# Mutating an antibody Fv against a DUF7662 domain

The target is a bacterial DUF7662 domain-containing protein.

Target sequence: MTSGGRLQERRSLKYIRLAAYLAKQPSDVTRLSMSFPEFEAILGETLPENARFPSWWRNDPRKMHSRAWLTAGWETEGMVGEGERVDFVRRSDGDI

Starting Fv, with VH and VL each numbered sequentially: VH: EVQLQQSGAELVRPGALVKLSCKASGFTLTNYLMHWVKQRPEQGLELIGWINAATRTAIYDPKFQDKASITADTSSNTAYLQLSSLTSEDTAVYYCARMEKGALLYWGQGTTLTVSS VL: DIKMTQSPSSMSASLGESVTITCKASRDVGSYVSWYQQKPWKSPKTLIYYASKLADGVPSRFSGSGSGQDYSLTISSLESDDTATYYCLQSYDPLLTFGSGTKLELK

This is the structural model for those sequences.
């Protein structure tokens, strides 16, 4: 394992998989709801502990996980109540 | 009935190490996030950190990163807070609490720690 | 981290009056605000969660409101048992932060 670079590449790969999954959705699909197990299956690993809190799911391009759905043309609508589901909506502008 | 039973009061010397316990009953520790909260005498409440006992992953407020260690023993259904290099600043009541519905709905009775030379 | 600015720090009020305690978050916290009552030598007790939902067993004279950055706790028809310190808490972020507390005393 290379110092630093390989660890960062492994983090990037899971978010590339997320971005690819979202980008492949049919254009007539404008809303998604995903459970945490569905999300983890896409990532190939467990969600970080902070994903249990609403702030992790905000649309913040400074965060790698948020950049993944934003660059794929989607935004979160956040966590659903106290559940472990997240709602996504396709971005209307497509600017990012 | 949900209960969080904390260990008894501690009187310790500066520089010592102490391990406080929070035994859960009426629920399985691995199903909820468990938080530790500090309250200095006549002061407010502050988060130390929390643990997911299922993954044994703990998250800390940065000011406690080098002070606190949060662990859990799933076989005894007990969470622990270890505090190191104790100073008078660590004299406080320490609470454990269970997160539910976005709030700390269940609290232990608190453990008083006194650090005295 | 998210700062919760709670006011006032202390107050006195008469039996039967209504009082309001406020918390302002340093950013939008999505209604992930809860309120706690703490009496001397006791652990905190949850009054309100998710900004406005009443916790089990809490009298309806306690109510919460707010959204975004601005939240309040209202205690109507004050009783002597309401003498306590009250705290808000945001749980929007994994690093939970409390307000500094409001000591309420009845005249």
């Amino acid at each position: 394992m290379t110092s630093g670079g390989r660890l960062q590449e492994r983090r990037s790969l899971k978010y590339i998989r997320l971005a690819a999954y979202l980008a492949k959705q049919p254009s007539d699909v404008t809303r998604l709801s995903m459970s945490f197990p569905e999300f983890e299956a896409i990532l190939g690993e467990t969600l970080p502990e902070n994903a249990r809190f609403p702030s992790w799911w905000r649309n913040d391009p400074r965060k790698m996980h948020s950049r993944a759905w934003l660059t794929a043309g989607w935004e979160t609508e956040g966590m659903v109540g106290e559940g472990e589901r997240v709602d996504f909506v396709r971005r209307s502008d497509g600017d990012i | 009935e949900v209960q969080l039973q904390q260990s008894g009061a501690e009187l310790v010397r500066p520089g010592a190490l102490v391990k406080l316990s929070c035994k859960a009953s009426g629920f399985t520790l691995t199903n909820y996030l468990m938080h530790w909260v500090k309250q200095r005498p006549e002061q407010g409440l502050e988060l130390i950190g929390w643990i997911n006992a299922a993954t044994r992953t703990a998250i800390y407020d940065p000011k406690f990163q080098d002070k606190a260690s949060i662990t859990a023993d799933t076989s005894s259904n007990t969470a622990y807070l270890q505090l190191s290099s104790l100073t008078s600043e660590d004299t406080a009541v320490y609470y454990c609490a269970r997160m539910e519905k976005g709030a700390l709905l269940y609290w232990g009775q608190g453990t008083t720690l006194t650090v005295s030379s | 981290d998210i700062k919760m600015t709670q006011s006032p720090s202390s107050m006195s009020a008469s039996l039967g009056e209504s009082v309001t305690i406020t918390c302002k978050a340093s950013r939008d916290v999505g209604s992930y605000v809860s309120w706690y009552q703490q009496k001397p030598w006791k652990s905190p007790k949850t009054l309100i969660y998710y900004a406005s939902k009443l916790a089990d067993g809490v009298p309806s004279r306690f109510s919460g409101s707010g959204s975004g950055q601005d939240y309040s706790l209202t205690i109507s028809s004050l009783e002597s048992d309401d003498t306590a310190t009250y705290y808000c808490l945001q749980s929007y972020d994994p690093l939970l932060t409390f307000g500094s507390g409001t000591k309420l005393e009845l005249k």

All structures and binding outcomes described here are computed by a model, and none has been measured.

## Three CDRs at the interface

The first variant combines VH Thr57Ile/Met99Phe with VL Arg27Ser, and it is a better predicted binder than the starting design. In CDR-H2, Ile57 rests against the target's Glu49, as the threonine does. In CDR-H3, Met99 only grazes the target's Phe53, whereas Phe99 packs against it. In CDR-L1, Arg27 lies near the target's Arg58, and Ser27 removes that pairing of positive charges without making a lasting contact of its own.

Better aromatic packing and less repulsion are both plausible causes, but their shares cannot be separated. All three mutations are carried forward, and this variant becomes the current lead.

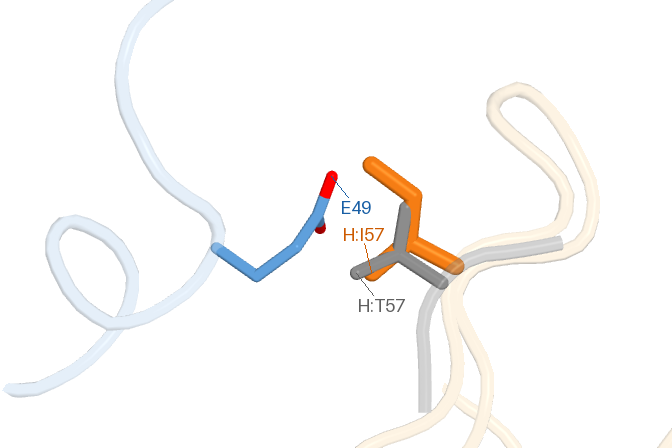
VH Thr57Ile beside the target's Glu49, with the old side chain in gray, the new one in orange and the target in blue. Here and below, any dashes link polar atoms that lie close in one sampled model; the discussion ignores those that don't recur across predictions.

## The VL loops and their VH neighbors

VL Tyr32Met/Ser91Trp is expected to hurt binding severely. In the current lead, Tyr32 of CDR-L1 lies against the target's Pro54, and Ser91 of CDR-L3 brushes its Phe53 and Pro54. The variant has no reliably predicted binding pose, so its contacts cannot be read. Tryptophan may be too bulky for the space a serine occupies, though the loss of the tyrosine ring could also contribute.

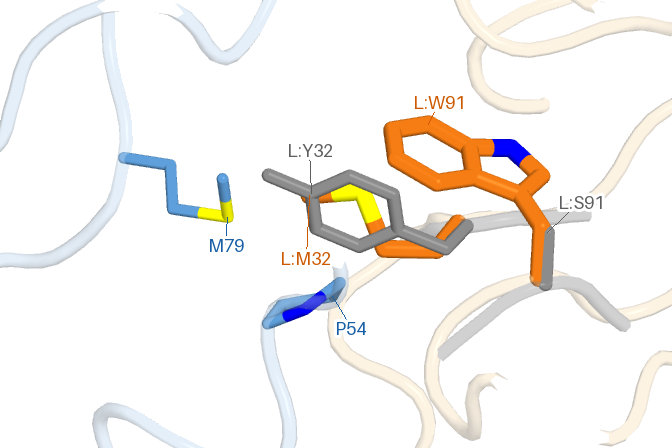
VL Tyr32Met/Ser91Trp laid onto the current lead's pose, near the target's Pro54 and Met79.

Combining VH Leu33Met with VL Ser91Lys/Tyr92Asn gives a far poorer predicted binder. VH Leu33, in CDR-H1, normally sits against the target's Arg52 and Phe53. VL Tyr92 covers the target's Pro54, Ser55 and Arg58, while its backbone hydrogen-bonds to Ser55. Again no dependable pose emerges. Asparagine offers much less surface than tyrosine, and lysine brings a charge next to nonpolar residues, so there is more than one possible cause.

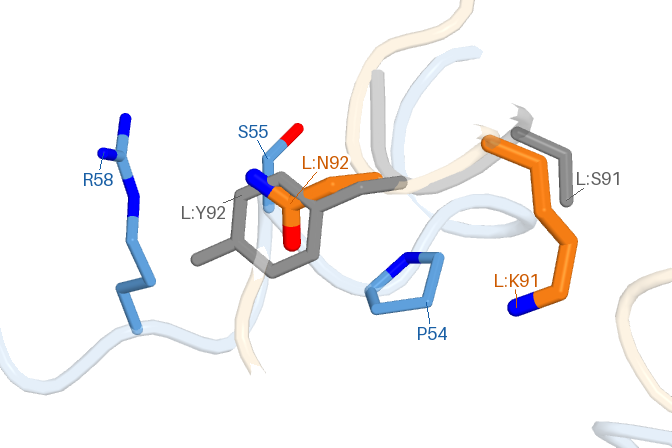
VL Ser91Lys/Tyr92Asn with the target's Pro54, Ser55 and Arg58.

VH Trp50Tyr/Asn52Gly with VL Tyr32Arg is also expected to hurt greatly. In CDR-H2 of the current lead, Trp50 spans the target's Glu49 and Phe53, and Asn52 hydrogen-bonds to Glu49. The variant shrinks the first side chain, deletes the second and puts a charged group in place of the ring beside the target's Pro54. Its placement on the target is uncertain, and the three changes cannot be told apart.

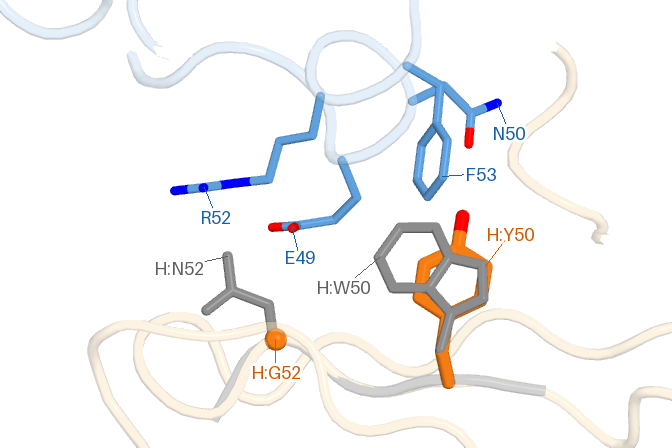
VH Trp50Tyr/Asn52Gly superimposed on the current lead's pose, with the target's Glu49, Asn50, Arg52 and Phe53.

The single mutation VL Tyr92Leu yields a much poorer predicted binder, with no trustworthy pose. This time the effect belongs to one position. Leucine can form the same backbone hydrogen bonds as tyrosine in principle, so the difference presumably comes from the side chain. A broad, flat ring seems to suit the surface over the target's Pro54, Ser55 and Arg58 in a way that hydrophobicity alone does not.

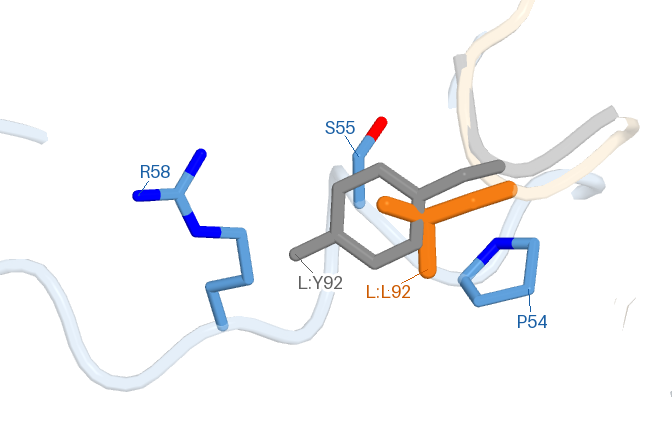
VL Tyr92Leu next to the target's Pro54, Ser55 and Arg58.

## The contacts around Glu49 and Ser55

VH Leu33Met/Asn52Ile with VL Tyr32Met is a poorer predicted binder than the current lead. Both methionines preserve their predecessors' contacts, VH Met33 with the target's Arg52 and Phe53, and VL Met32 with its Pro54. VH Ile52 touches Glu49 and Arg52 but cannot donate the side-chain hydrogen bond that asparagine gives Glu49.

VH Thr55 gains packing against Glu49, and VL Asp93 against Ser55, without making up the difference. The lost hydrogen bond is a reasonable suspect, because a carboxylate is costly to cover without a polar partner.

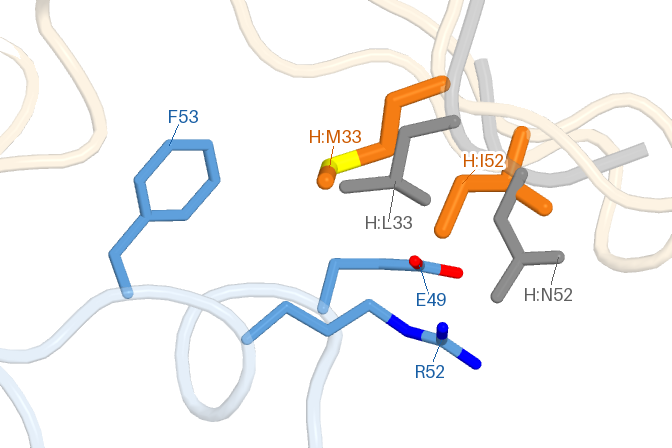
VH Leu33Met/Asn52Ile with the target's Glu49, Arg52 and Phe53.

The next variant, VH Ile57Thr with VL Asp93Phe/Pro94Val, is expected to hurt. The restored VH Thr57 hydrogen-bonds to the target's Glu49 in this model. In CDR-L3, Phe93 trades the aspartate's hydrogen bond to the target's Ser55 for simple packing, while Val94 meets Asn50 and Phe53 just as proline does. The cost may come from the lost bond to Ser55 or from giving up proline's restraint on the loop.

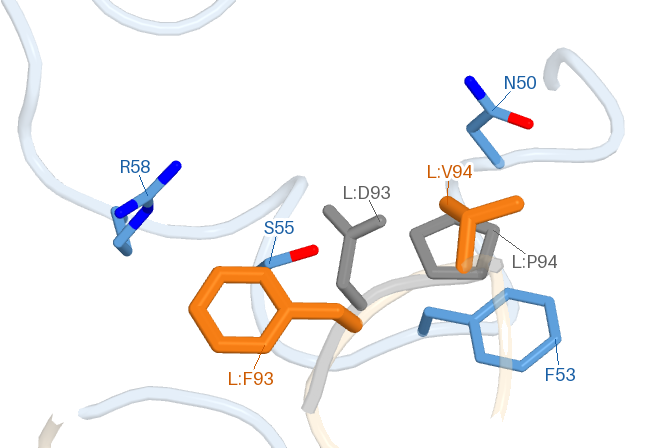
VL Asp93Phe/Pro94Val with the target's Asn50, Phe53, Ser55 and Arg58.

With VH Leu33Tyr/Trp50Arg and VL Ser91Ile, the Fv becomes a far poorer predicted binder. VH Tyr33 keeps the leucine's contacts and adds hydrogen bonds to the side chain and backbone of the target's Glu49. VH Arg50 forms a salt bridge with Glu49 and still touches Phe53. VL Ile91 remains at the fringe of Phe53 and Pro54, and VL Tyr50 picks up the target's Glu82.

These contacts do not explain the result. One possibility is that the new polar bonds fail to repay the cost of stripping water from the groups involved and of losing the tryptophan ring.

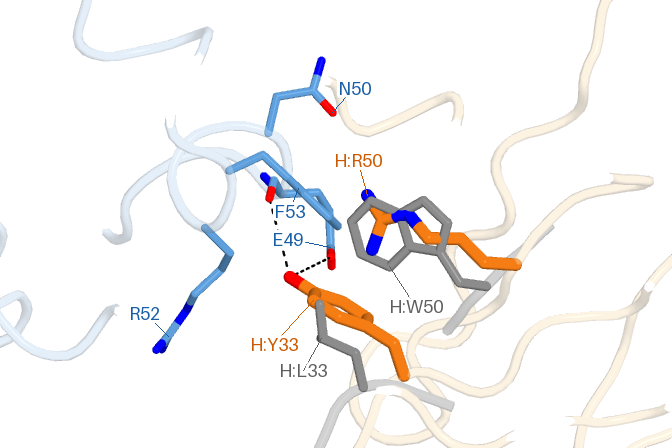
VH Leu33Tyr/Trp50Arg with the target's Glu49, Asn50, Arg52 and Phe53.

VL Tyr32Ser/Tyr92Val is expected to hurt binding. Ser32 hardly reaches the target's Pro54. Val92 retains the packing with Pro54 and Ser55 and the backbone hydrogen bonds to Ser55, but loses Arg58, which instead forms a hydrogen bond with the backbone of VL Asp28. Reduced aromatic coverage is a likely cause, although it does not explain why this pair costs less than Tyr92Leu alone.

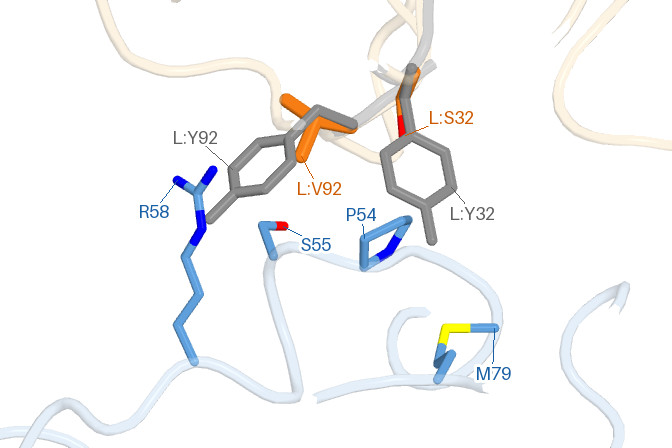
VL Tyr32Ser/Tyr92Val with the target's Pro54, Ser55, Arg58 and Met79.

VH His35Arg/Asn52His together with VL Leu96Ile makes a much poorer predicted binder. In the current lead, VH His35 of CDR-H1 and VL Leu96 of CDR-L3 both skim the target's Phe53, and VH Asn52 bonds to Glu49. The model cannot place the variant with confidence. A long, charged arginine may disturb the surroundings of Phe53, or histidine may lack the geometry to replace asparagine.

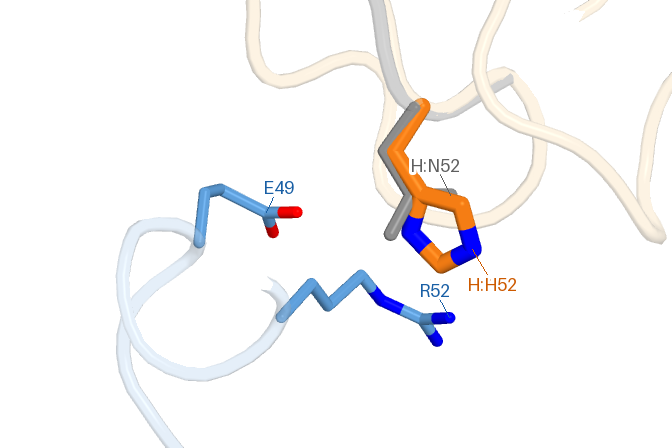
VH Asn52His laid onto the current lead's pose, beside the target's Glu49 and Arg52.

Pairing VH Asn52Gln with VL Asp93Asn is expected to hurt as well. VH Gln52 still touches the target's Glu49 but no longer hydrogen-bonds to it, and VH Thr55 loses its bond to Glu49 too. VL Asn93 gives up the bond to Ser55 and only grazes that residue and Phe53. New contacts with the target's Gly81, a hydrogen bond from VL Tyr32 to its backbone and packing from VL Tyr50, do not compensate. Even conservative mutations can apparently upset bonds that depend on exact length or charge.

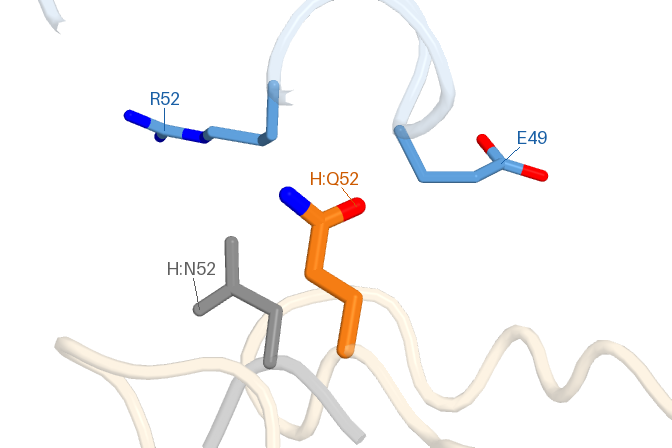
VH Asn52Gln with the target's Glu49 and Arg52.

## CDR-H2 and accompanying VL positions

VH Thr55Asn with VL Tyr32Val is expected to leave binding about unchanged. VH Asn55 preserves the hydrogen bond to the target's Glu49, although VH Trp50 loses its contact with that residue. VL Val32 makes only a glancing contact with Pro54. This suggests that the Tyr32 ring is not indispensable, and it cautions against blaming that position for earlier losses. The current lead stays as it is.

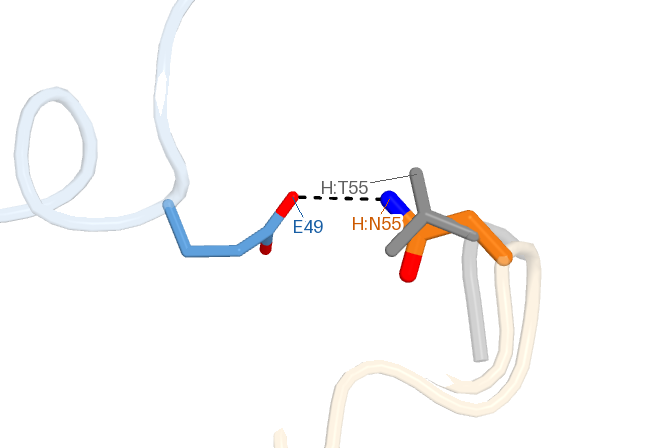
VH Thr55Asn beside the target's Glu49.

VH Thr55Arg plus VL Tyr32Met/Pro94Val is a far poorer predicted binder. VH Arg55 forms a salt bridge with the target's Glu49 and reaches on to hydrogen-bond with Thr46 and the backbone of Leu47. VL Met32 and Val94 keep the old contacts at their positions. VL Asp93 gains packing against Ser55, while VL Tyr92 loses Arg58. These changes do not readily account for so large a drop, and once more an added salt bridge proves no guarantee of improvement.

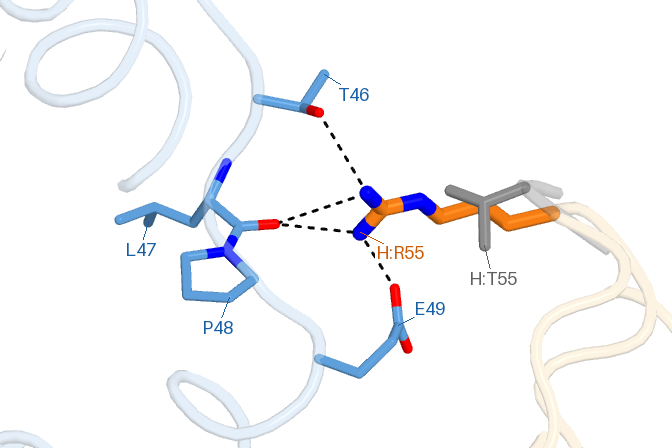
VH Thr55Arg with the target's Thr46, Leu47, Pro48 and Glu49.

VH Ile57Asn with VL Tyr49Asn is expected to help. VH Asn57 stays against the target's Glu49 and adds a hydrogen bond that isoleucine cannot make. VL position 49, in the framework, has no persistent target contact before or after.

The new bond is the most visible explanation, but it is not isolated here. Threonine at VH 57 also bonds to Glu49 in an earlier, poorer variant, albeit alongside CDR-L3 mutations, and an indirect framework effect remains possible. Both mutations enter the current lead.

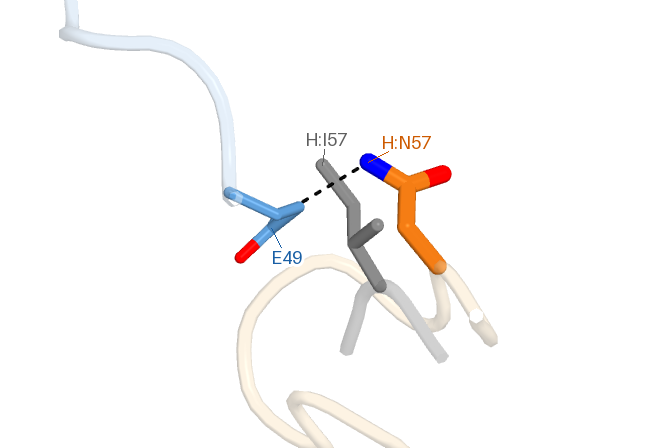
VH Ile57Asn beside the target's Glu49.

## CDR-H3

VH Gly102Phe, made alone, gives a better predicted binder than the current lead. Glycine has no side chain and makes no steady contact with the target. Phe102 settles against the target's Pro54, Met79, Glu82 and Gly83. The ring probably helps by filling unused space beside the nonpolar proline and methionine, without sacrificing an existing side chain. The mutation is kept.

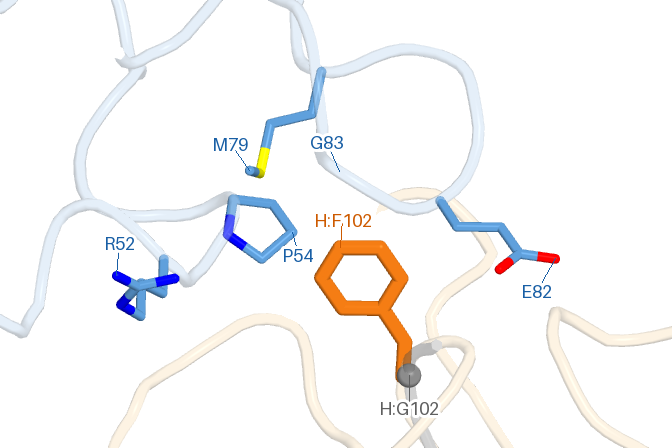
VH Gly102Phe with the target's Arg52, Pro54, Met79, Glu82 and Gly83.

## The assembled interface

The best design overall carries VH Thr57Asn/Met99Phe/Gly102Phe and VL Arg27Ser/Tyr49Asn. It is a far better predicted binder than the starting Fv, and its interface is modelled with confidence.

Final sequence: VH: EVQLQQSGAELVRPGALVKLSCKASGFTLTNYLMHWVKQRPEQGLELIGWINAATRNAIYDPKFQDKASITADTSSNTAYLQLSSLTSEDTAVYYCARFEKFALLYWGQGTTLTVSS VL: DIKMTQSPSSMSASLGESVTITCKASSDVGSYVSWYQQKPWKSPKTLINYASKLADGVPSRFSGSGSGQDYSLTISSLESDDTATYYCLQSYDPLLTFGSGTKLELK

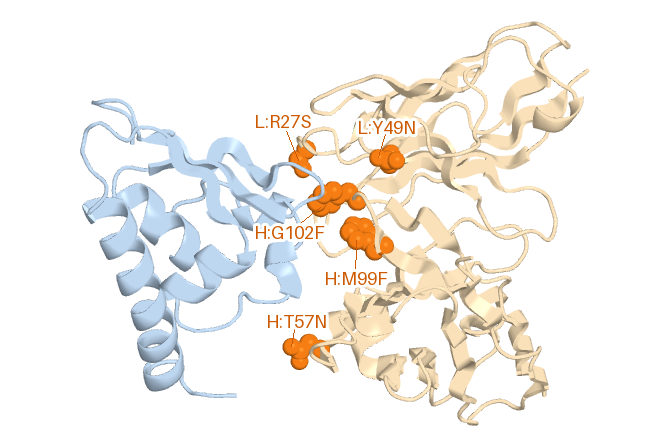
The final complex, with the target in pale blue, the Fv in pale orange and the side chains that differ from the start as orange spheres.

Around the target's Glu49, the predictions favor compact, neutral hydrogen-bond donors: VH Asn52, Thr55 and Asn57, supported by packing from Trp50 and Ile59. Asparagine appears acceptable at VH 55. Every variant that replaces VH Asn52 or offers Glu49 an arginine fares worse, though each also carries other mutations.

At the target's Phe53, they favor aromatic and nonpolar neighbors: VH Leu33, Trp50 and Phe99, with VL Pro94 and Leu96. The adjoining patch of Pro54, Met79, Glu82 and Gly83 suits phenylalanine at VH 102, the only gain traced to a single mutation, while VH Lys101 also rests against Glu82.

Along the target's Pro54, Ser55 and Arg58, the predictions favor keeping VL Tyr92, with Asp93 hydrogen-bonded to Ser55, whereas VL 32 seems more tolerant. They argue against an aliphatic replacement for Tyr92 and, more tentatively, against a large side chain at VL 91 or a positive charge at VL 27, close to Arg58.